# Editing an antibody Fv against a Bradyrhizobium HicA toxin

The starting design was an antibody Fv modelled against a type II toxin-antitoxin system HicA family toxin from Bradyrhizobium. Its heavy chain (VH) spanned the target's N-terminal helix and C-terminal end, with the light chain (VL) alongside.

Target sequence: MSQIDKLKDSFGDCRGTYRYRDFERLITAMGFAQLRAGKTGGSRRKFMHGMTKSMIFLDEPHDGEMRPAMVRRLQEQLENLGLL

Starting design: VH: QVQLVQSGAEVKKPGASVKVSCKASGYTSKSYYMHWVRQAPGQGLEWMGTINIRRGKANYAQKFQGRVSMTRDTSTSTVYMELSSLRYEDTAVYYCARQESPSDGGFGSFFLLPLAYWGQGTLVTVSS VL: QSVLTQPASVSGSPGQSITISCTGTSSDVGLLNYISWYQQHPGKAPKLMIYEVSKRPSGVSSRFSGSKSGNTASLTISGLQAEDEADYYCFSMFNVANAVFGGGTKLTVL

Structure prediction before any mutation:
């Protein structure tokens, strides 16, 4: 099982918090690339899939841990795209 | 390689329901999605919906919303499609199809995979 | 509502090249990056011939090729043979709730 397959399984099965760096690695492997941050800086992050142009938006957590509500929203979003 | 074996042909009356099974065997590694596709006699392929066999969530084509239910049993590697309130125009061959990376395709991270493996089809006939 | 349009039929003689088109709407351009093509002989399940526009699975003859320009994907069969006589379908999937087959094309080999 590849490292990316492990990340896909761990994120898909996650019921709590999740490490932002691992999520970023997962969606990068899925074909998402980060777009430039907004003018004010902040924690807002935008990712766009190079082939489908689908977008993911989230606030990067200060402590590196994505909270359960964010995890659930992103799981649903990726599932709707057929990625999870 | 993945193999998909479907349940046998069925004859139903209008207004009844039918439940078709699709049992998977063999190796699979990249996708959780099983699709259902039907084909009326002399007609083209019609996509009905898909189920995520890991998470159990199904999504249906709008035409079938409210009449179709897709479920899975992970312990038997089996997916089910149930179509209710059958009409004469529901007479068709029903296929399950697995979204998967084609064999030896090894093309890196490919995320929206094709319908690489198909069941043999199940004829459902709706007649009086 | 997405629609993929194919010609109802095409024909050719053995040894010729033929092309089957699959045309989406102008708003579907990104979706056509995931076009796949399926061959179906009478009484048989469909078989994957081309995926991701132009990629060929192992075991599929190099006589089959795929391409895309604008809103139209194309399947080309070179060196046409009798066994190529079948129905051909394009398919596109955008997300788990939005997938569609083209209407199908019957290929007749003289």
């Amino acid at each position: 099982m590849s490292q990316i397959d492990k990340l896909k399984d761990s994120f898909g099965d996650c019921r709590g918090t999740y490490r932002y760096r691992d999520f970023e690695r997962l969606i990068t492997a899925m074909g998402f690339a980060q777009l430039r941050a907004g003018k004010t800086g902040g924690s807002r992050r935008k990712f766009m899939h190079g082939m489908t142009k689908s977008m993911i938006f989230l606030d990067e957590p200060h402590d590196g841990e994505m909270r359960p509500a964010m995890v659930r929203r992103l799981q649903e979003q990726l599932e709707n795209l057929g990625l999870l | 390689q993945v193999q998909l074996v479907q349940s046998g042909a069925e004859v139903k009356k209008p207004g009844a329901s039918v439940k078709v099974s699709c049992k998977a065997s063999g190796y699979t590694s990249k996708s959780y999605y099983m699709h259902w596709v039907r084909q009326a006699p002399g007609q083209g392929l019609e996509w009905m919906g898909t189920i995520n066999i890991r998470r159990g969530k199904a999504n249906y084509a709008q035409k079938f919303q409210g009449r179709v239910s897709m479920t899975r049993d992970t312990s038997t590697s089996t997916v089910y499609m149930e179509l209710s309130s059958l009409r004469y125009e529901d007479t068709a061959v029903y296929y399950c199809a697995r979204q998967e990376s084609p064999s030896d395709g090894g093309f890196g991270s490919f995320f929206l995979l094709p319908l690489a493996y198909w069941g043999q089809g199940t004829l459902v006939t709706v007649s009086s | 509502q997405s629609v993929l349009t194919q010609p109802a039929s095409v024909s050719g003689s053995p040894g010729q090249s033929i092309t089957i088109s699959c045309t989406g709407t102008s708003s579907d351009v990104g979706l056509l990056n995931y076009i796949s093509w399926y061959q179906q002989h009478p009484g048989k399940a469909p078989k994957l011939m081309i995926y991701e526009v132009s990629k060929r699975p192992s075991g599929v003859s190099s006589r089959f090729s795929g391409s895309k320009s604008g809103n139209t994907a194309s399947l080309t069969i070179s060196g046409l043979q009798a066994e190529d006589e079948a129905d051909y379908y394009c398919f596109s999937m955008f997300n788990v709730a939005n997938a569609v087959f083209g209407g199908g094309t019957k290929l007749t080999v003289l």

Numbering is sequential along each chain; binder residues are marked VH or VL, and unmarked residues belong to the target. VH Lys30, VH Tyr32 and VH Arg54 engaged the helix bearing Lys8, Asp9 and Asp13, while VH Arg55 reached Gly12 and Glu79. VH Tyr33, VH Asn52, VH Phe111 and VL Val96 surrounded the stretch from Glu79 to Leu84, and VL Asn33 and VL Tyr34 met the Met51 loop. All structures and binding outcomes here were computed, and none was measured.

## Trial 1: VH Y32F + VL N95Y

VH Tyr32 lay against Lys8 and Leu84 and hydrogen-bonded to Asp9, while VL Asn95 grazed Asn80 and Leu81. The variant ranked worse than the starting design. It could not be placed reliably, so loss of the tyrosine hydroxyl and crowding by the new VL ring remained only possible causes.

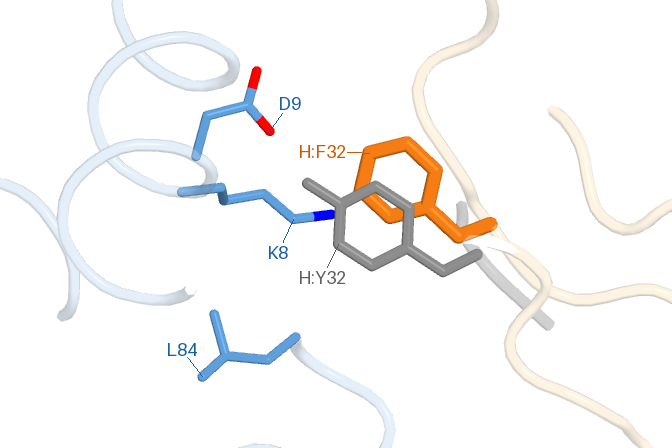
VH Y32F is shown with Lys8, Asp9 and Leu84, with the old side chain gray, the new one orange and target residues blue. Here and below, any dashes link polar atoms that lie close in one sampled model; the text follows the consensus of the predictions, so the two can differ.

## Trial 2: VH S31D + VH R55K

VH Ser31 brushed Lys8, and VH Arg55 bonded to the Gly12 backbone and formed a salt bridge with Glu79. The pair was predicted to weaken binding. No dependable structure emerged, but lysine may lack arginine's hydrogen-bonding reach, and aspartate added negative charge near an acidic helix.

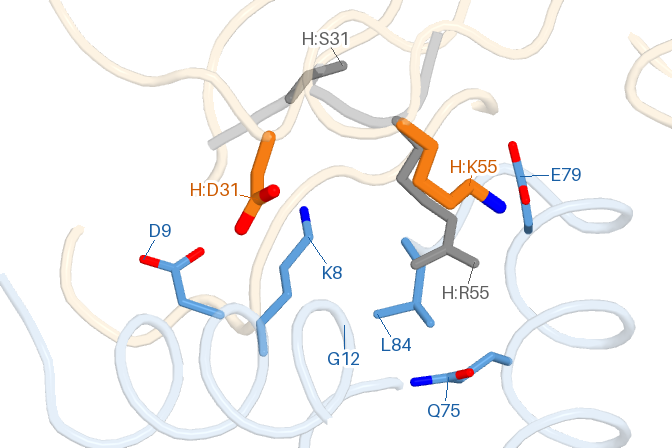
VH R55K + VH S31D is laid onto the earlier pose beside Lys8, Asp9, Gly12, Gln75, Glu79 and Leu84.

## Trial 3: VH R54Y + VH F111V + VL N95I

VH Arg54 formed salt bridges with Asp9 and Asp13, VH Phe111 rested on His49 and Leu83, and VL Asn95 skimmed Asn80 and Leu81. This combination came out behind in the prediction. Its contacts were uncertain, though removing the charge that complemented the aspartates was a plausible cost.

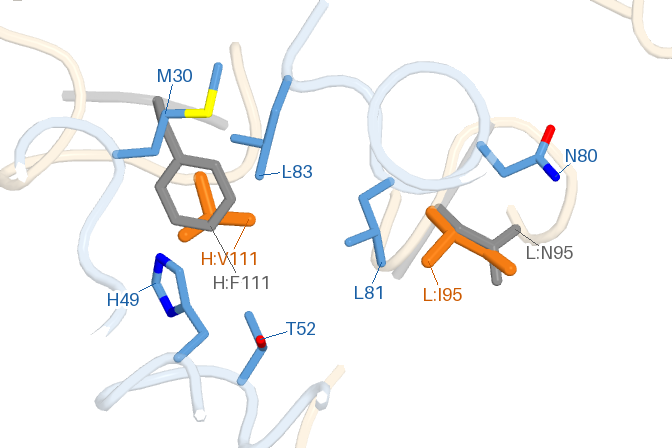
VH F111V + VL N95I is shown with Met30, His49, Thr52, Asn80, Leu81 and Leu83.

## Trial 4: VH K30P + VH Y33L

The VH Lys30 backbone bonded to Lys8. VH Tyr33 covered Gly82 and Leu84 and hydrogen-bonded to the backbones of Glu79 and Leu84. Replacing both ranked worse. The modelled placement was unreliable; proline may have distorted the loop, and leucine could not supply the hydroxyl's bonds.

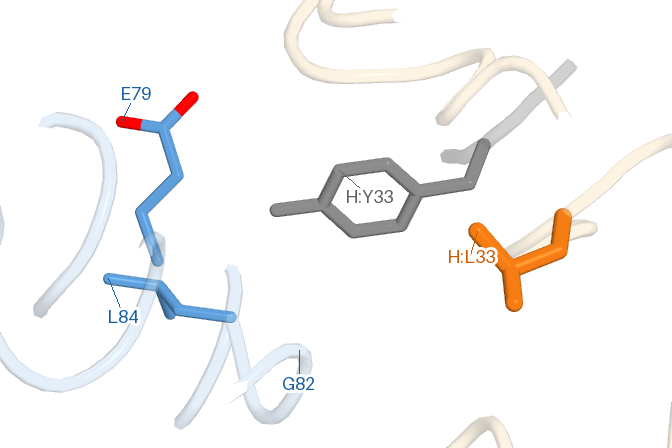
VH Y33L is shown with Glu79, Gly82 and Leu84.

## Trial 5: VH T28I + VH S109N + VL V96P

VH Thr28 had no lasting target contact, VH Ser109 grazed Ala29, and VL Val96 sat against Asn80 with a backbone-to-backbone hydrogen bond. Weaker binding was predicted. No trustworthy arrangement was found, but proline, which lacks an amide hydrogen and constrains the chain, could have disrupted that backbone pairing.

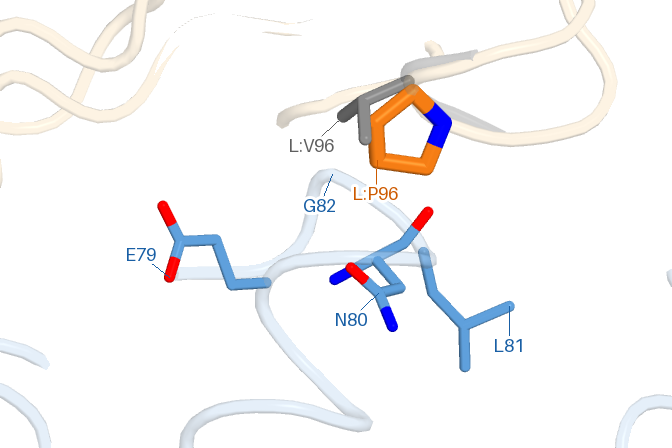
VL V96P is laid onto the earlier pose beside Glu79, Asn80, Leu81 and Gly82.

## Trial 6: VH Y32L + VH Y33P

These neighbouring tyrosines together linked Lys8 and Asp9 to the target's C-terminal end. Their replacement ranked worse, leaving the starting design as the current lead. The new contacts could not be determined, although losing both rings while inserting a proline may have reshaped the loop.

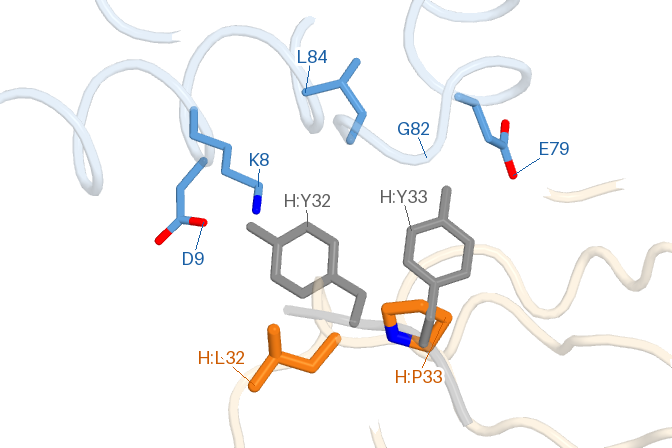
VH Y32L + VH Y33P is laid onto the earlier pose beside Lys8, Asp9, Glu79, Gly82 and Leu84.

## Trial 7: VH F107Y + VL Y34I

VH Phe107 made no consistent contact, and VL Tyr34 leaned on Met51 and Thr52. The variant came out ahead in the prediction and became the current lead. VH Tyr107 hydrogen-bonded to Asp5, while VL Ile34 retained only the Thr52 contact. A hydroxyl suits a carboxylate partner and may have helped, but the edits' contributions were not separated.

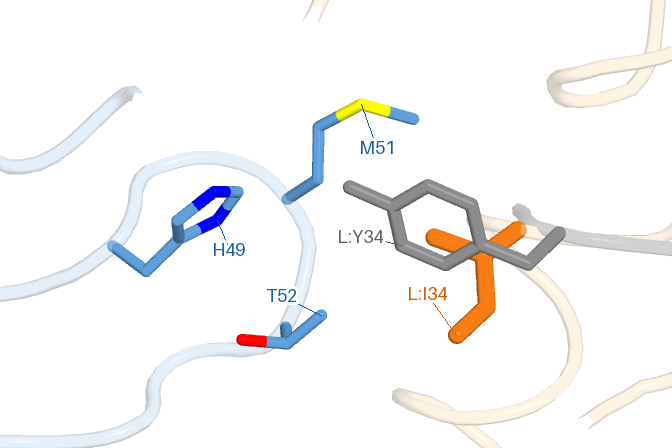
VL Y34I is shown with His49, Met51 and Thr52.

## Trial 8: VH Y32D + VL V96I

VH Tyr32 still engaged Lys8, Asp9 and Leu84, and VL Val96 still paired with Asn80. The edits ranked worse than the current lead. VL Ile96 kept the backbone bond and also reached Gly82, whereas VH Asp32 only brushed Leu84. Losing the ring's packing and the Asp9 bond was the likelier cause.

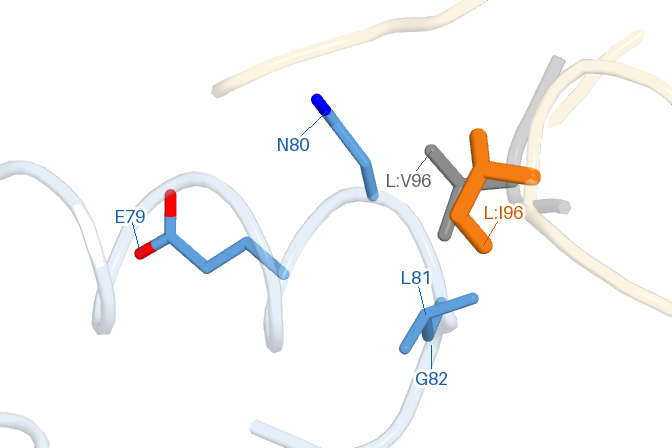
VL V96I is shown with Glu79, Asn80, Leu81 and Gly82.

## Trial 9: VH R55L + VH F111I

In the current lead, VH Arg55 formed salt bridges with Asp13 and Glu79 and bonded to the Gly12 and Leu84 backbones; VH Phe111 contacted Leu83. This pair was predicted to weaken binding greatly. VH Ile111 preserved its contact, but VH Leu55 merely rested against Glu79. Elsewhere, VH Lys30 gained a salt bridge to Asp13 and VL Ile34 left Thr52. Loss of the arginine's polar network probably dominated.

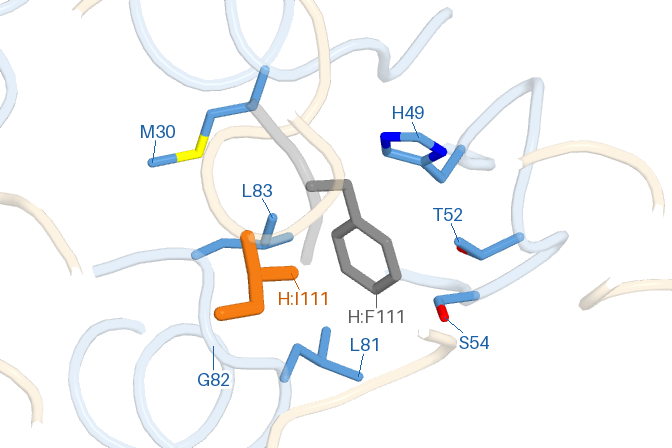
VH F111I is shown with Met30, His49, Thr52, Ser54, Leu81, Gly82 and Leu83.

## Trial 10: VH Y32F + VH R55E

The edits removed the VH Tyr32 hydroxyl near Asp9 and reversed the charge that VH Arg55 presented to Asp13 and Glu79. The design ranked far worse. It had no reliable placement, but repulsion between the new glutamate and those acidic residues was a reasonable explanation.

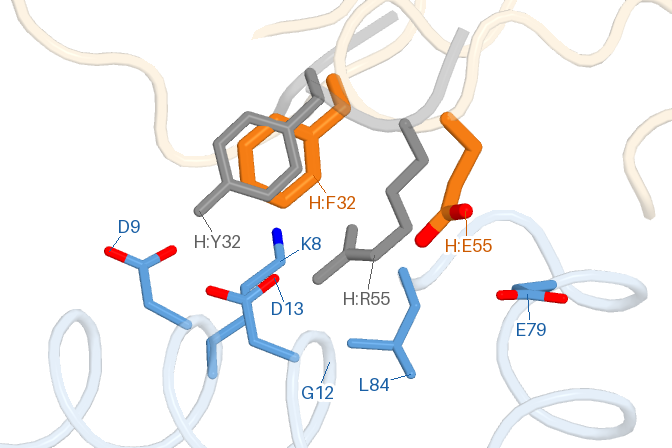
VH R55E + VH Y32F is shown with Lys8, Asp9, Gly12, Asp13, Glu79 and Leu84.

## Trial 11: VH Y33N + VH E100G

VH Tyr33 still contacted Glu79, Gly82 and Leu84, while VH Glu100 had no regular partner on the target. The pair came out far ahead in the prediction and was carried forward.

VH Asn33 only skimmed Gly82 and Leu84, and VH Gly100 made no lasting contact. The gains appeared elsewhere: VH Lys30 formed a salt bridge with Asp13, the VH Ser31 backbone bonded to Lys8, and VH Gln99 bonded to the Gly82 backbone. Smaller side chains may have let neighbouring residues settle against the target, and removing a negative charge may also have helped. Neither edit could be credited alone.

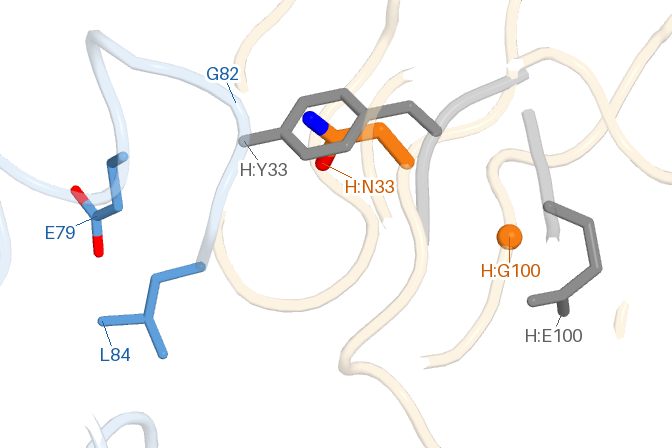
VH Y33N + VH E100G is shown with Glu79, Gly82 and Leu84.

## Trial 12: VH R54L + VH S109H

VH Arg54 paired with Asp9 and Asp13 and lay over Gly12, while VH Ser109 lightly touched Ala29. The prediction put this variant behind the current lead. VH Leu54 stayed against Gly12 and Asp13 without the salt bridges, and VH His109 grazed Met30 and His49. Nearby contacts with Asp9 rearranged, and VH Arg55 lost both a Gln75 bond and its proximity to the like-charged Arg72. Packing apparently did not compensate for lost charge pairing.

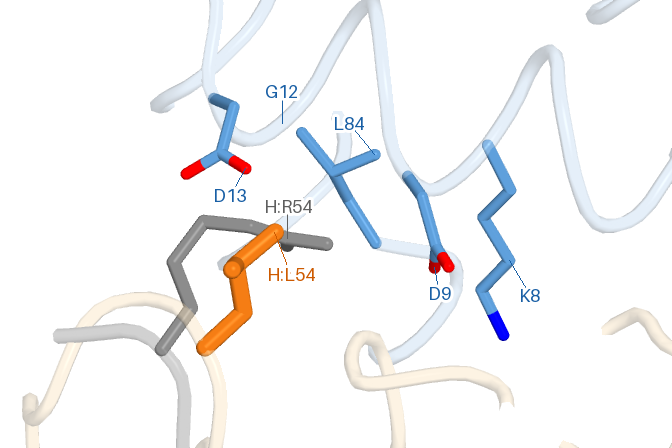
VH R54L is shown with Lys8, Asp9, Gly12, Asp13 and Leu84.

## Trial 13: VH Y107S + VH F110A

By this stage VH Tyr107 no longer held a stable contact, whereas VH Phe110 lay against Met30 and Leu83. The ranking was essentially unchanged, and the current lead stayed. VH Ser107 remained unengaged, VH Ala110 brushed Ala29 and Met30, and VL Glu52 gained contact with Met51. Either the phenylalanine contributed little or other adjustments offset its loss.

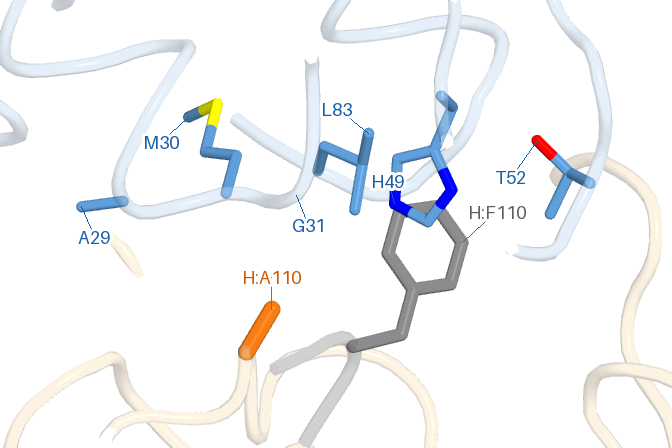
VH F110A is shown with Ala29, Met30, Gly31, His49, Thr52 and Leu83.

## Trial 14: VH Y107F + VL F94A

VH Tyr107 lacked a regular partner, and VL Phe94 made marginal contact with Leu81. The variant came out about level in the prediction and was not kept. VH Phe107 settled against Ile4, while VL Ala94 remained marginal at Leu81, suggesting that both positions were peripheral.

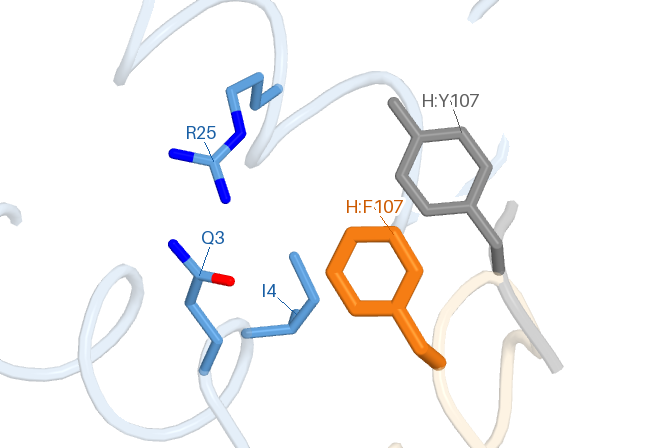
VH Y107F is shown with Gln3, Ile4 and Arg25, with the old binder laid onto the new pose.

## Trial 15: VH Y107H + VH L112Y

The unengaged VH Tyr107 was changed together with VH Leu112, which touched Lys8 and Leu83. Predicted binding stayed about the same, and neither edit was adopted. VH His107 found no lasting partner, and VH Tyr112 kept only Leu83. Preserving that hydrophobic contact may have been sufficient.

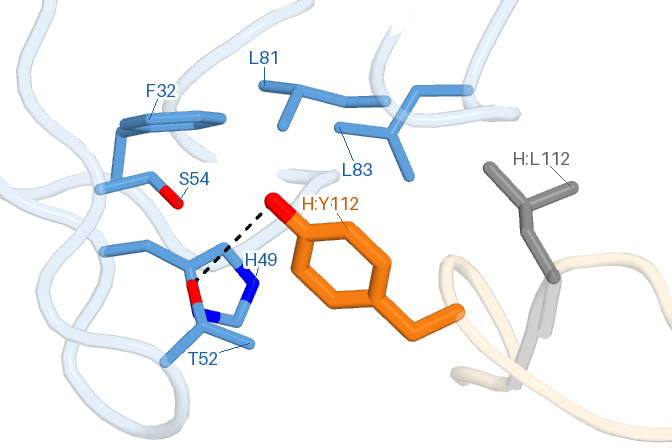
VH L112Y is shown with Phe32, His49, Thr52, Ser54, Leu81 and Leu83, with the old binder laid onto the new pose.

## Trial 16: VH S29V + VH R54V + VL V96I

VH Ser29 hydrogen-bonded to Asp9, VH Arg54 bridged Asp9 and Asp13, and VL Val96 paired with Asn80. Much weaker binding was predicted. VH Val29 instead touched Asp5, VH Val54 lost consistent contact, and VL Ile96 again kept Asn80 and added Gly82. VH Ser31 also lost its Asp9 bond. New contacts elsewhere with Met1, Asp5 and Asp9 apparently could not offset the removal of polar side chains from the acidic patch.

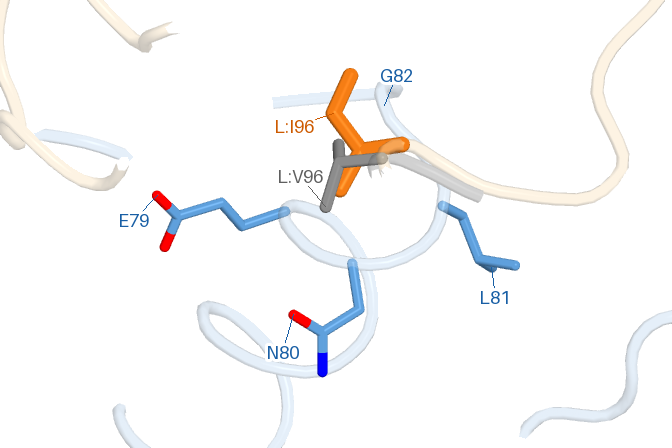
VL V96I is shown beside Glu79, Asn80, Leu81 and Gly82.

## Trial 17: VH D104S + VL G30R + VL F94V

Neither VH Asp104 nor VL Gly30 regularly contacted the target, and VL Phe94 grazed Leu81. The combination ranked better and became the current lead. VL Arg30 lay against Lys53, VH Ser104 stayed unengaged and VL Val94 remained marginal. VL Glu52 gained contact with Met51, while VH Ser103 lost a bond to Asp5. Added packing around the Met51 loop may have helped, but arginine and lysine share a charge, and the contacts did not clearly explain the gain.

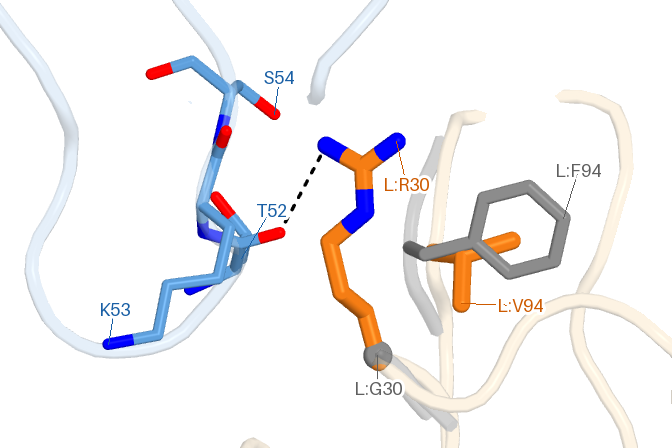
VL G30R + VL F94V is shown with Thr52, Lys53 and Ser54.

## The combined edits

The best design overall carried VH Y33N + VH E100G + VH D104S + VH F107Y + VL G30R + VL Y34I + VL F94V. It ranked far better than the start, and its interface was predicted with confidence.

Final design: VH: QVQLVQSGAEVKKPGASVKVSCKASGYTSKSYNMHWVRQAPGQGLEWMGTINIRRGKANYAQKFQGRVSMTRDTSTSTVYMELSSLRYEDTAVYYCARQGSPSSGGYGSFFLLPLAYWGQGTLVTVSS VL: QSVLTQPASVSGSPGQSITISCTGTSSDVRLLNIISWYQQHPGKAPKLMIYEVSKRPSGVSSRFSGSKSGNTASLTISGLQAEDEADYYCFSMVNVANAVFGGGTKLTVL

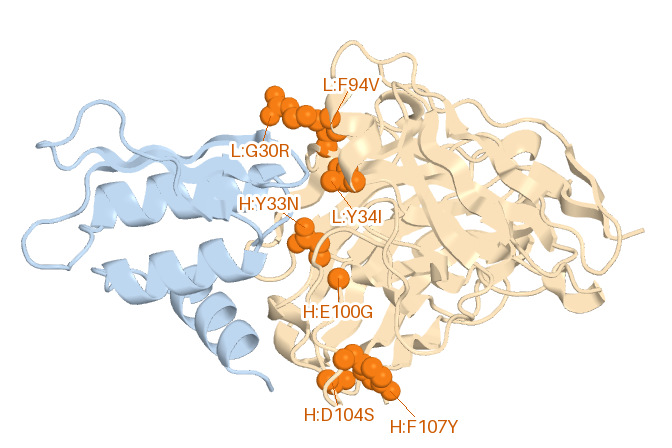
The final complex is shown with the target pale blue, the binder pale orange and side chains that differ from the start as orange spheres.

## What the predictions favor

Above all, the predictions favored positive charge and hydrogen-bond donors facing Asp9, Asp13 and Glu79. VH Arg54 and VH Arg55 supplied these, supported by VH Lys30 and VH Ser31. Every variant that replaced either arginine ranked worse, even with lysine at VH 55, although each included other edits.

At the target's C-terminal end, the preferred design offered backbone groups polar partners through VH Asn52, VH Gln99 and the VL Val96 backbone. Hydrophobic VH Phe110, VH Leu112 and VH Leu113 covered the surface around Met30 and Leu83, with some tolerance for change at VH 110 and VH 112. VL Arg30, VL Asn33, VL Ile34 and VL Glu52 lined Met51 to Lys53. Asparagine at VH 33 together with glycine at VH 100 was strongly favored, and thereafter VH 107 accepted varied side chains.

Although no edit was tested alone, the predictions argued against neutral or acidic replacements for the VH arginines, added acids at VH 31 or VH 32, replacement of VH Tyr32, and proline at VH 30, VH 33 or VL 96.